Designing a nanobody against an anti-sigma factor antagonist

The target is an anti-sigma factor antagonist from Nitrospinota.

Target sequence: MASQGIEIAKANNNGIVSLSLKGYMDMNSSPDVREVLTQHFGGGTKAIIVDLSEVPYIDSSGIATLVEGLQWSHSSEKKFRLVGLTPTVKDIFEIARLLQVFEVFGTLEEATQGV

Starting nanobody, numbered sequentially: QVQLVESGGGLVQPGGSLRLSCAASGFLPGLFRFFAMGWFRQAPGQGLEAVAAISGDGGSTYYADSVKGRFTISRDNSKNTLYLQMNSLRAEDTAVYYCAAGSDRDYILGGQPYYWGQGTLVTVSS

Co-folded model of the target and the binder:
């Protein structure tokens, strides 16, 4: 029986945490993403990179979740970066004026530079 | 750290008015607008009740039936502040009022705000 939630794959390479998401980031799924994300807000985390390349849609709940990650990066002087905005998510970010708020990269390799 | 601090509570006569404020700090410039906000209250010996909620951009609101037409929720995203204008107050409005924030208006109404204030007491008594 398949879940209707979002798939979250985690990796941690020497404090560089990547979260690869697959599915919608909406009111139903964003709490699950938030729970995983906040688990990494401490300890030895140097950077959190969220791969959105398989996220076809995001709503206000998903945006708030990503904004919390950015808030953490500033309060902790760590990095919070996004990878792979899909066309629809990029349009949503542009309308919400988020493209200049987040550090957005095309590839995970690019997102790990300078970390 | 995000912090929410309520003010404006006090003693007021029935039929009177109060304006509650909730100052939000710890948000990066321009990001308060992405969080829905709400007011909750807890009367002595009662459970927590959602009073009103407002979306991040202010475009949608919710009011409990008990306060419709008397209370107005609003926000000023340039000042990182949430308001509750309470008019025509009644004794049953006596409660500690809490400011709350979360990702979405409907999510915080379901009782799962991410951030809470400490509360401010409103007493409606003749």
């Amino acid at each position: 029986m398949a879940s209707q939630g979002i798939e979250i794959a985690k990796a941690n390479n020497n404090g560089i945490v990547s979260l690869s998401l697959k599915g919608y980031m909406d009111m139903n799924s964003s709490p699950d993403v938030r729970e995983v994300l906040t688990q990494h807000f401490g300890g030895g985390t140097k950077a959190i990179i969220v791969d959105l390349s398989e996220v076809p849609y995001i709503d206000s709940s998903g945006i708030a979740t990503l904004v919390e990650g950015l808030q953490w990066s500033h309060s902790s002087e760590k990095k919070f970066r996004l990878v792979g905005l899909t066309p629809t998510v990029k349009d949503i970010f542009e309308i919400a004026r988020l493209l200049q708020v987040f550090e957005v990269f095309g590839t995970l390799e690019e997102a790990t530079q300078g970390v | 750290q995000v912090q929410l601090v309520e003010s404006g509570g006090g003693l007021v006569q029935p039929g009177g008015s109060l304006r509650l404020s909730c100052a939000a700090s710890g948000f990066l410039p321009g990001l308060f607008r992405f969080f829905a906000m709400g007011w909750f209250r807890q009367a002595p010996g009662q459970g927590l009740e959602a009073v009103a909620a407002i979306s991040g951009d202010g475009g949608s609101t919710y009011y409990a039936d008990s306060v419709k037409g008397r209370f107005t929720i609003s926000r000023d995203n340039s000042k990182n502040t949430l308001y509750l204008q309470m008019n025509s107050l009644r004794a049953e409005d006596t409660a500690v009022y809490y400011c709350a924030a979360g990702s979405d208006r409907d999510y915080i109404l379901g009782g799962q705000p991410y951030y809470w204030g400490q509360g401010t007491l409103v007493t409606v008594s003749s």

Every structure and every effect on binding described here is a computed prediction, not a measurement.

The first variant is L31I/Y115W. In the starting design, our initial template, L31 of CDR1 rests against target V67, and Y115 of CDR3 hydrogen-bonds to target E68. The variant ranks worse. I31 keeps its contact and adds target Q71, but W115 only grazes target E68, and binder L28 loses its packing against target Q71. The missing hydrogen bond may contribute, though the two substitutions cannot be separated.

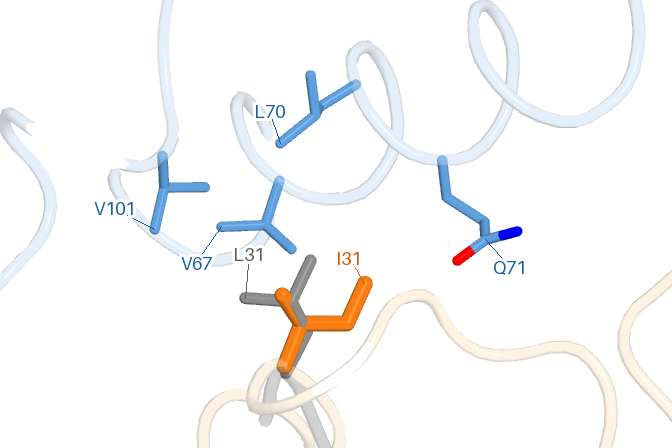
L31I beside target V67, L70, Q71 and V101, with the old side chain gray, the new one orange and target residues blue. The close-ups each come from a single predicted structure, whose polar contacts are dashed; the text follows the consensus of the predictions, so the two can differ.

F35K/S103M replaces a CDR1 ring lying across target A64, V67 and E68, and a CDR3 serine touching target S61. Predicted affinity is far lower, and the binder cannot be placed reliably. Lysine might seem a good partner for the glutamate, but it probably covers the nonpolar helix surface poorly, while methionine may be too large for the serine's place.

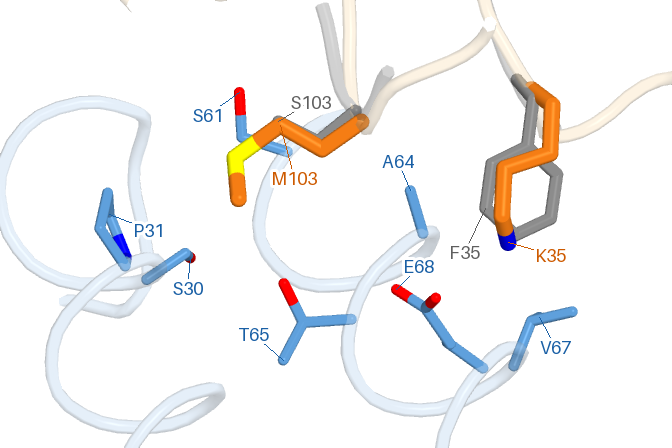
S103M and F35K near target S61, A64, V67 and E68.

Next comes L28H/L31Y/Y114M. L28 in CDR1 contacts target L70, Q71 and H74, L31 meets target V67, and Y114 in CDR3 lies against target R34 and E68. The modelled interaction gets much weaker. H28 retains a backbone hydrogen bond to target Q71 but packs only against target H74, while M114 keeps the tyrosine's partners. Y31 reaches further along the helix and hydrogen-bonds to target H74. These extra contacts may be a poor exchange for the fit of the leucines.

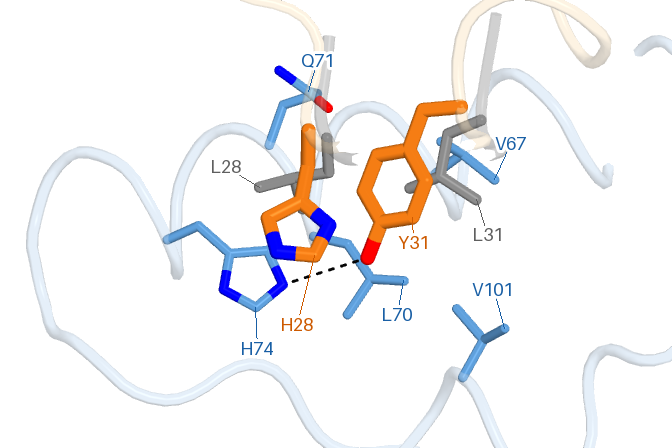
L31Y and L28H with target V67, L70, Q71, H74 and V101.

L109Q/Q112E changes two CDR3 residues that have no consistent contact with the target. The pair is computed to be favorable, and both substitutions enter the template. Q109 brushes target M27, E112 stays clear, and binder L31 gains contact with target V101. A small adjustment of the pose could be responsible, but the direct contacts explain little.

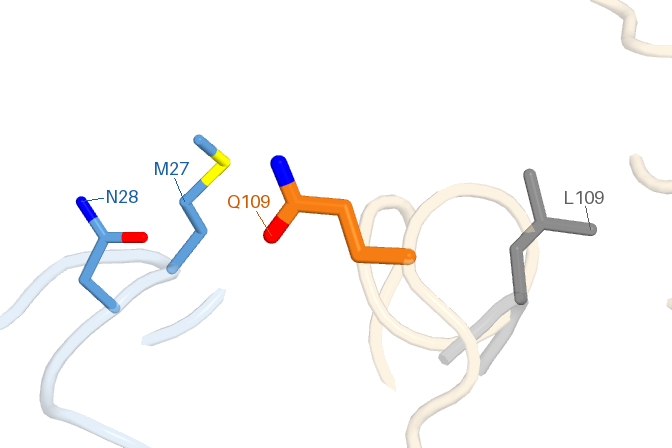
L109Q near target M27 and N28, with the old binder superimposed on the new pose.

In D104H/Q109R, both replaced CDR3 residues make only glancing contacts, D104 with target S60 and Q109 with target M27. This change is expected to hurt. H104 settles against target M27 and S61, whereas R109 has no lasting partner. The shift toward positive charge may suit the loop poorly, although the contacts give no clear cause.

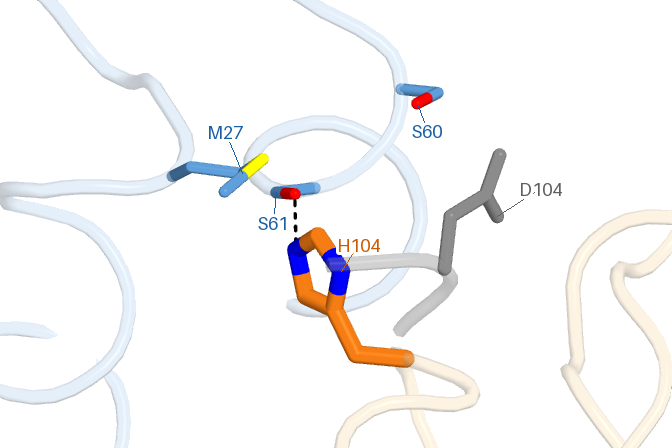
D104H with target M27, S60 and S61.

F27Y/L31R/F34W alters CDR1, where F27 skims target Q71, L31 touches target V67 and V101, and F34 sits among target I63, V67, A96 and L98. It ranks far worse than the template, with no dependable binding geometry. Arginine brings a charge to a hydrophobic patch and tryptophan may overfill the phenylalanine's site, so either could be disruptive.

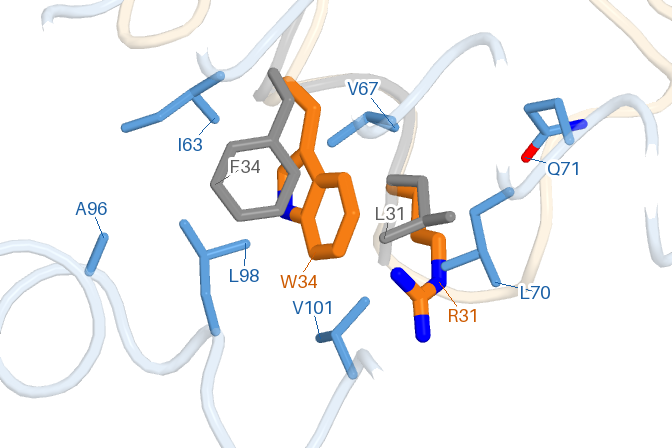
F34W and L31R overlaid on the earlier pose, near target I63, V67, L98 and V101.

R33S/D104F replaces the CDR1 arginine that hydrogen-bonds to the backbone of target A96, along with the aspartate grazing target S60. The result is computed to be strongly unfavorable, and the binder's position becomes uncertain. Serine is probably too short to supply the arginine's hydrogen bond, though this pair does not isolate that effect.

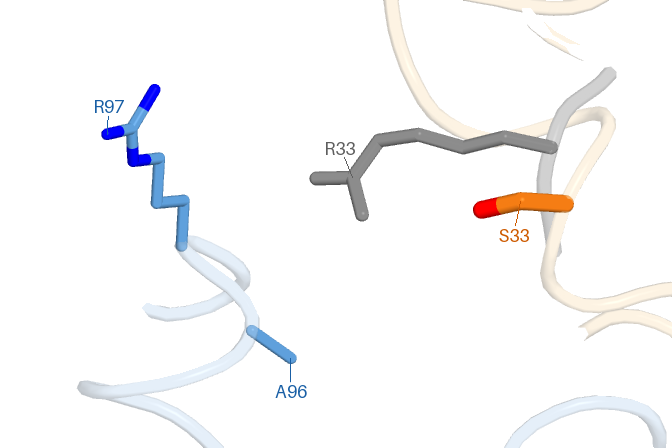
R33S beside target A96 and R97.

L28P/R33S combines the same arginine substitution with a change to the leucine covering target L70, Q71 and H74. Predicted affinity is again much lower, and no trustworthy pose emerges. Proline restricts the backbone and lacks an amide hydrogen, so it may distort the stretch of CDR1 whose main chain bonds to target Q71.

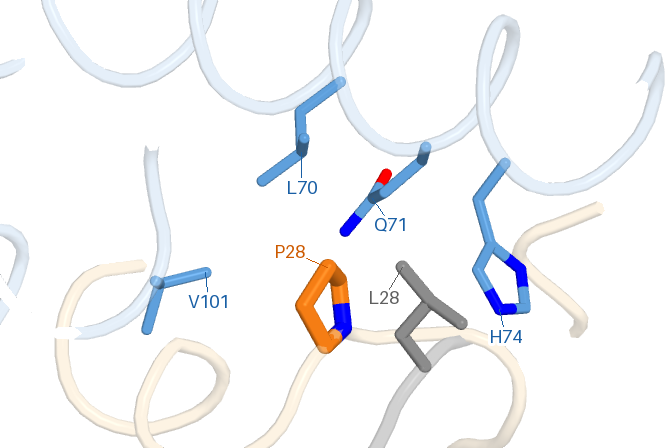
L28P with target L70, Q71, H74 and V101.

Now consider F35L/Y115E. In the current template, F35 lies over target V67 and E68, and Y115 lightly touches target E68 and Q71. The modelled interaction gets far weaker. L35 contacts target A64 instead, and E115 makes no persistent contact. Leucine apparently cannot cover the same surface as the ring, and the new glutamate may be repelled by target E68.

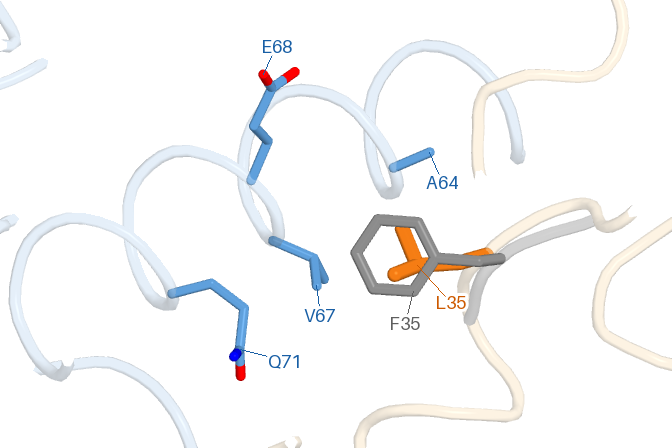
F35L near target A64, V67, E68 and Q71.

L31K/F34L/R105K changes the two CDR1 residues on the hydrophobic patch around target V67, L98 and V101, plus a CDR3 arginine resting on target M27. It is expected to hurt greatly. The predicted complex is too uncertain for its contacts to be read. As with arginine, a charge at position 31 plausibly conflicts with the patch, and leucine at 34 may leave it underfilled.

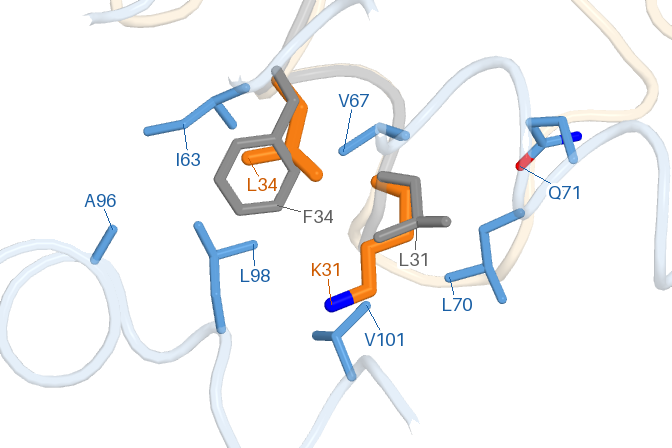
F34L and L31K overlaid on the earlier pose, with target I63, V67, L98 and V101.

L28P/D104F pairs two substitutions seen before, at the leucine against target L70, Q71 and H74 and the aspartate near target S60. This variant ranks much worse and has no well-defined placement. R33 is intact here, so its loss is not required for such a drop. Distortion of CDR1 by proline is a reasonable suspect.

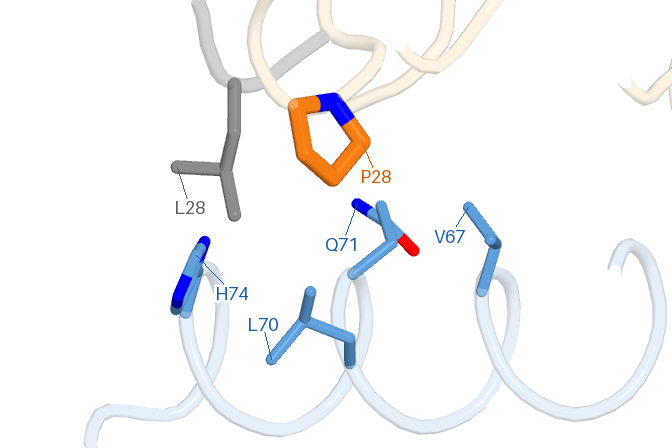
L28P beside target V67, L70, Q71 and H74.

R105K/Y115F makes conservative changes to the arginine on target M27 and the tyrosine skimming target E68 and Q71. Predicted affinity is lower. F115 now leans on target E68 and binder D104 gains a hydrogen bond to target S61, but K105 lets go of the methionine. Arginine's longer reach and flat guanidinium group may offer packing that lysine's charge cannot replace.

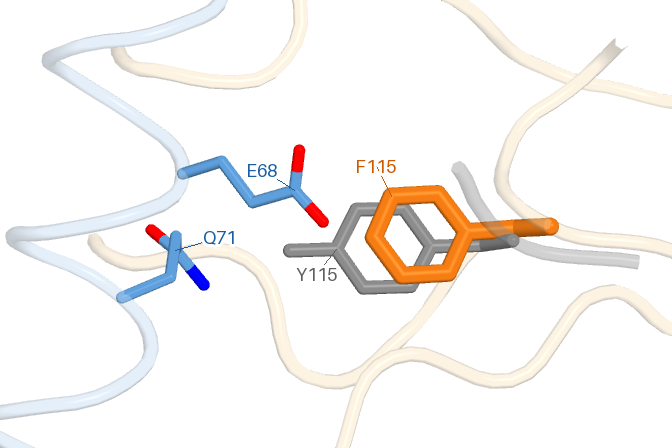
Y115F with target E68 and Q71.

D106E/I108L/Y114F lies wholly in CDR3. D106 and I108 have no regular target partners, while Y114 contacts target R34, A64 and E68 and hydrogen-bonds to target T65. The modelled interaction gets stronger, and all three substitutions join the template. F114 keeps the ring's packing without the hydroxyl, L108 reaches target M27, and E106 remains out of contact. Binder D104 also gains a hydrogen bond to target S60. The new nonpolar contact with methionine may supply the benefit, and the tyrosine's hydrogen bond appears dispensable.

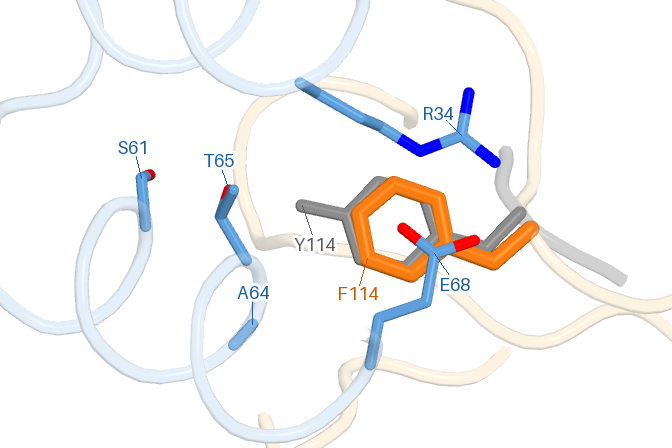
Y114F among target R34, A64, T65 and E68.

L28N/L31N puts amides in place of the leucines that together cover target V67, L70, Q71, H74 and V101. It is computed to be highly unfavorable, leaving the binder without a reliable orientation. Asparagine is not much smaller than leucine, which suggests that hydrophobic character matters at one or both positions.

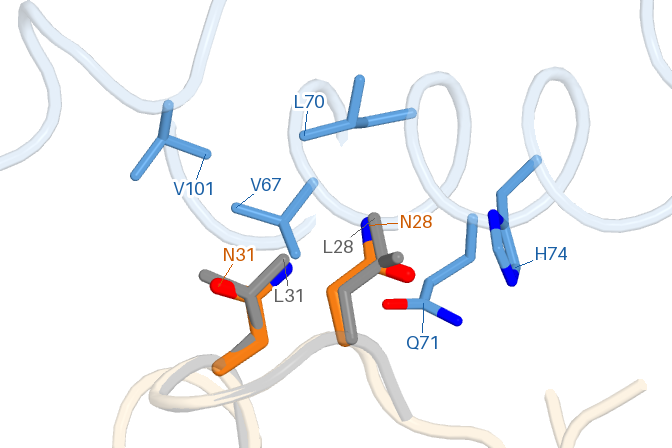
L28N and L31N overlaid on the earlier pose, near target V67, L70, Q71, H74 and V101.

G59D/D104F changes a CDR2 glycine with no stable target contact and the aspartate now bonded to target S60. The variant ranks better and becomes the template. Neither new residue holds a contact with the target, so the contacts do not explain the gain. The outcome does hint that R33S and L28P drove the earlier losses involving D104F, although the template has changed since then.

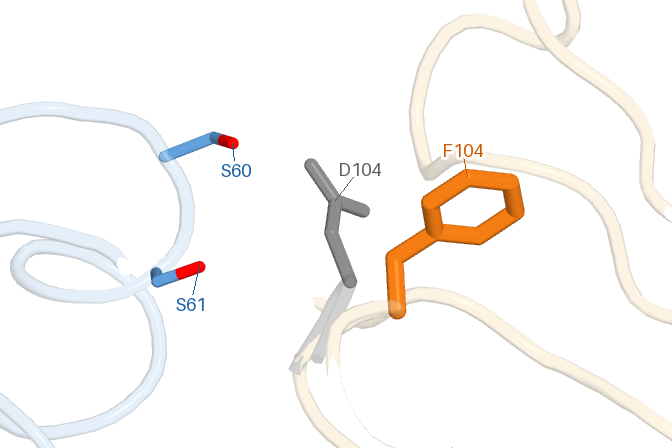
D104F near target S60 and S61.

F34L/S103F replaces the ring against target I63, V67 and L98, and the serine that touches target S61 and bonds to it through the backbone. Predicted affinity is far lower, and no convincing arrangement of the complex is found. Both variants containing F34L have fared badly, as have both that enlarge S103. This is consistent with a need for a ring at 34 and little room at 103, but neither change is tested alone.

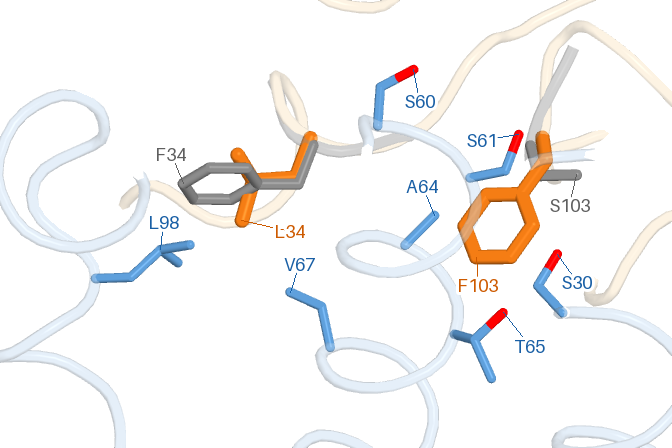
F34L and S103F overlaid on the earlier pose, with target S60, S61, A64, V67 and L98.

The best design overall carries G59D/D104F/D106E/I108L/L109Q/Q112E/Y114F. It ranks far better than the start, and its interface is predicted with confidence.

Final sequence: QVQLVESGGGLVQPGGSLRLSCAASGFLPGLFRFFAMGWFRQAPGQGLEAVAAISGDGDSTYYADSVKGRFTISRDNSKNTLYLQMNSLRAEDTAVYYCAAGSFREYLQGGEPFYWGQGTLVTVSS

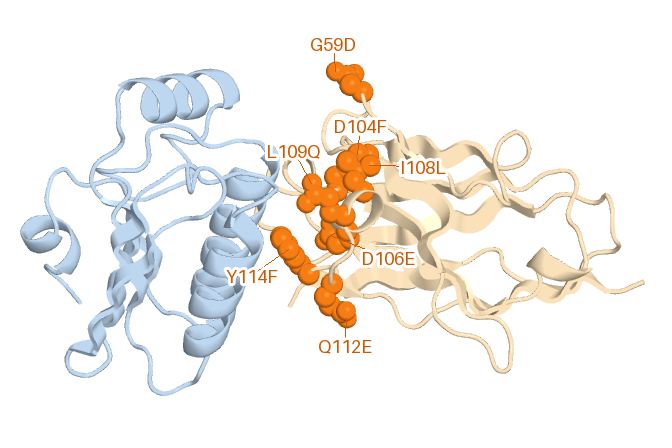
The final complex, with the target pale blue, the binder pale orange and side chains that differ from the start as orange spheres.

Against this target, the predictions favor a largely hydrophobic CDR1 over the helix running from target I63 to H74 and the adjoining target L98 and V101. That means leucines at binder positions 28 and 31 and phenylalanines at 34 and 35. Hydrogen bonds border this patch, from the backbones of binder G26 and L28 to target Q71, and from binder R33 to the backbone of target A96. That arginine appears worth keeping despite the like charge of nearby target R97.

In CDR3, the predictions favor a small serine at 103 against target S61, an aromatic ring at 114 across target R34, A64, T65 and E68, and R105, L108 and Q109 gathered around target M27. They disfavor variants with polar or charged residues at the hydrophobic CDR1 positions, proline at 28, resized side chains at 34 or 35, bulk at 103, or an acid at 115. Because the substitutions come in groups, these preferences are inferences. Every predicted gain leaves CDR1 intact and includes changes at the edge of the CDR3 interface.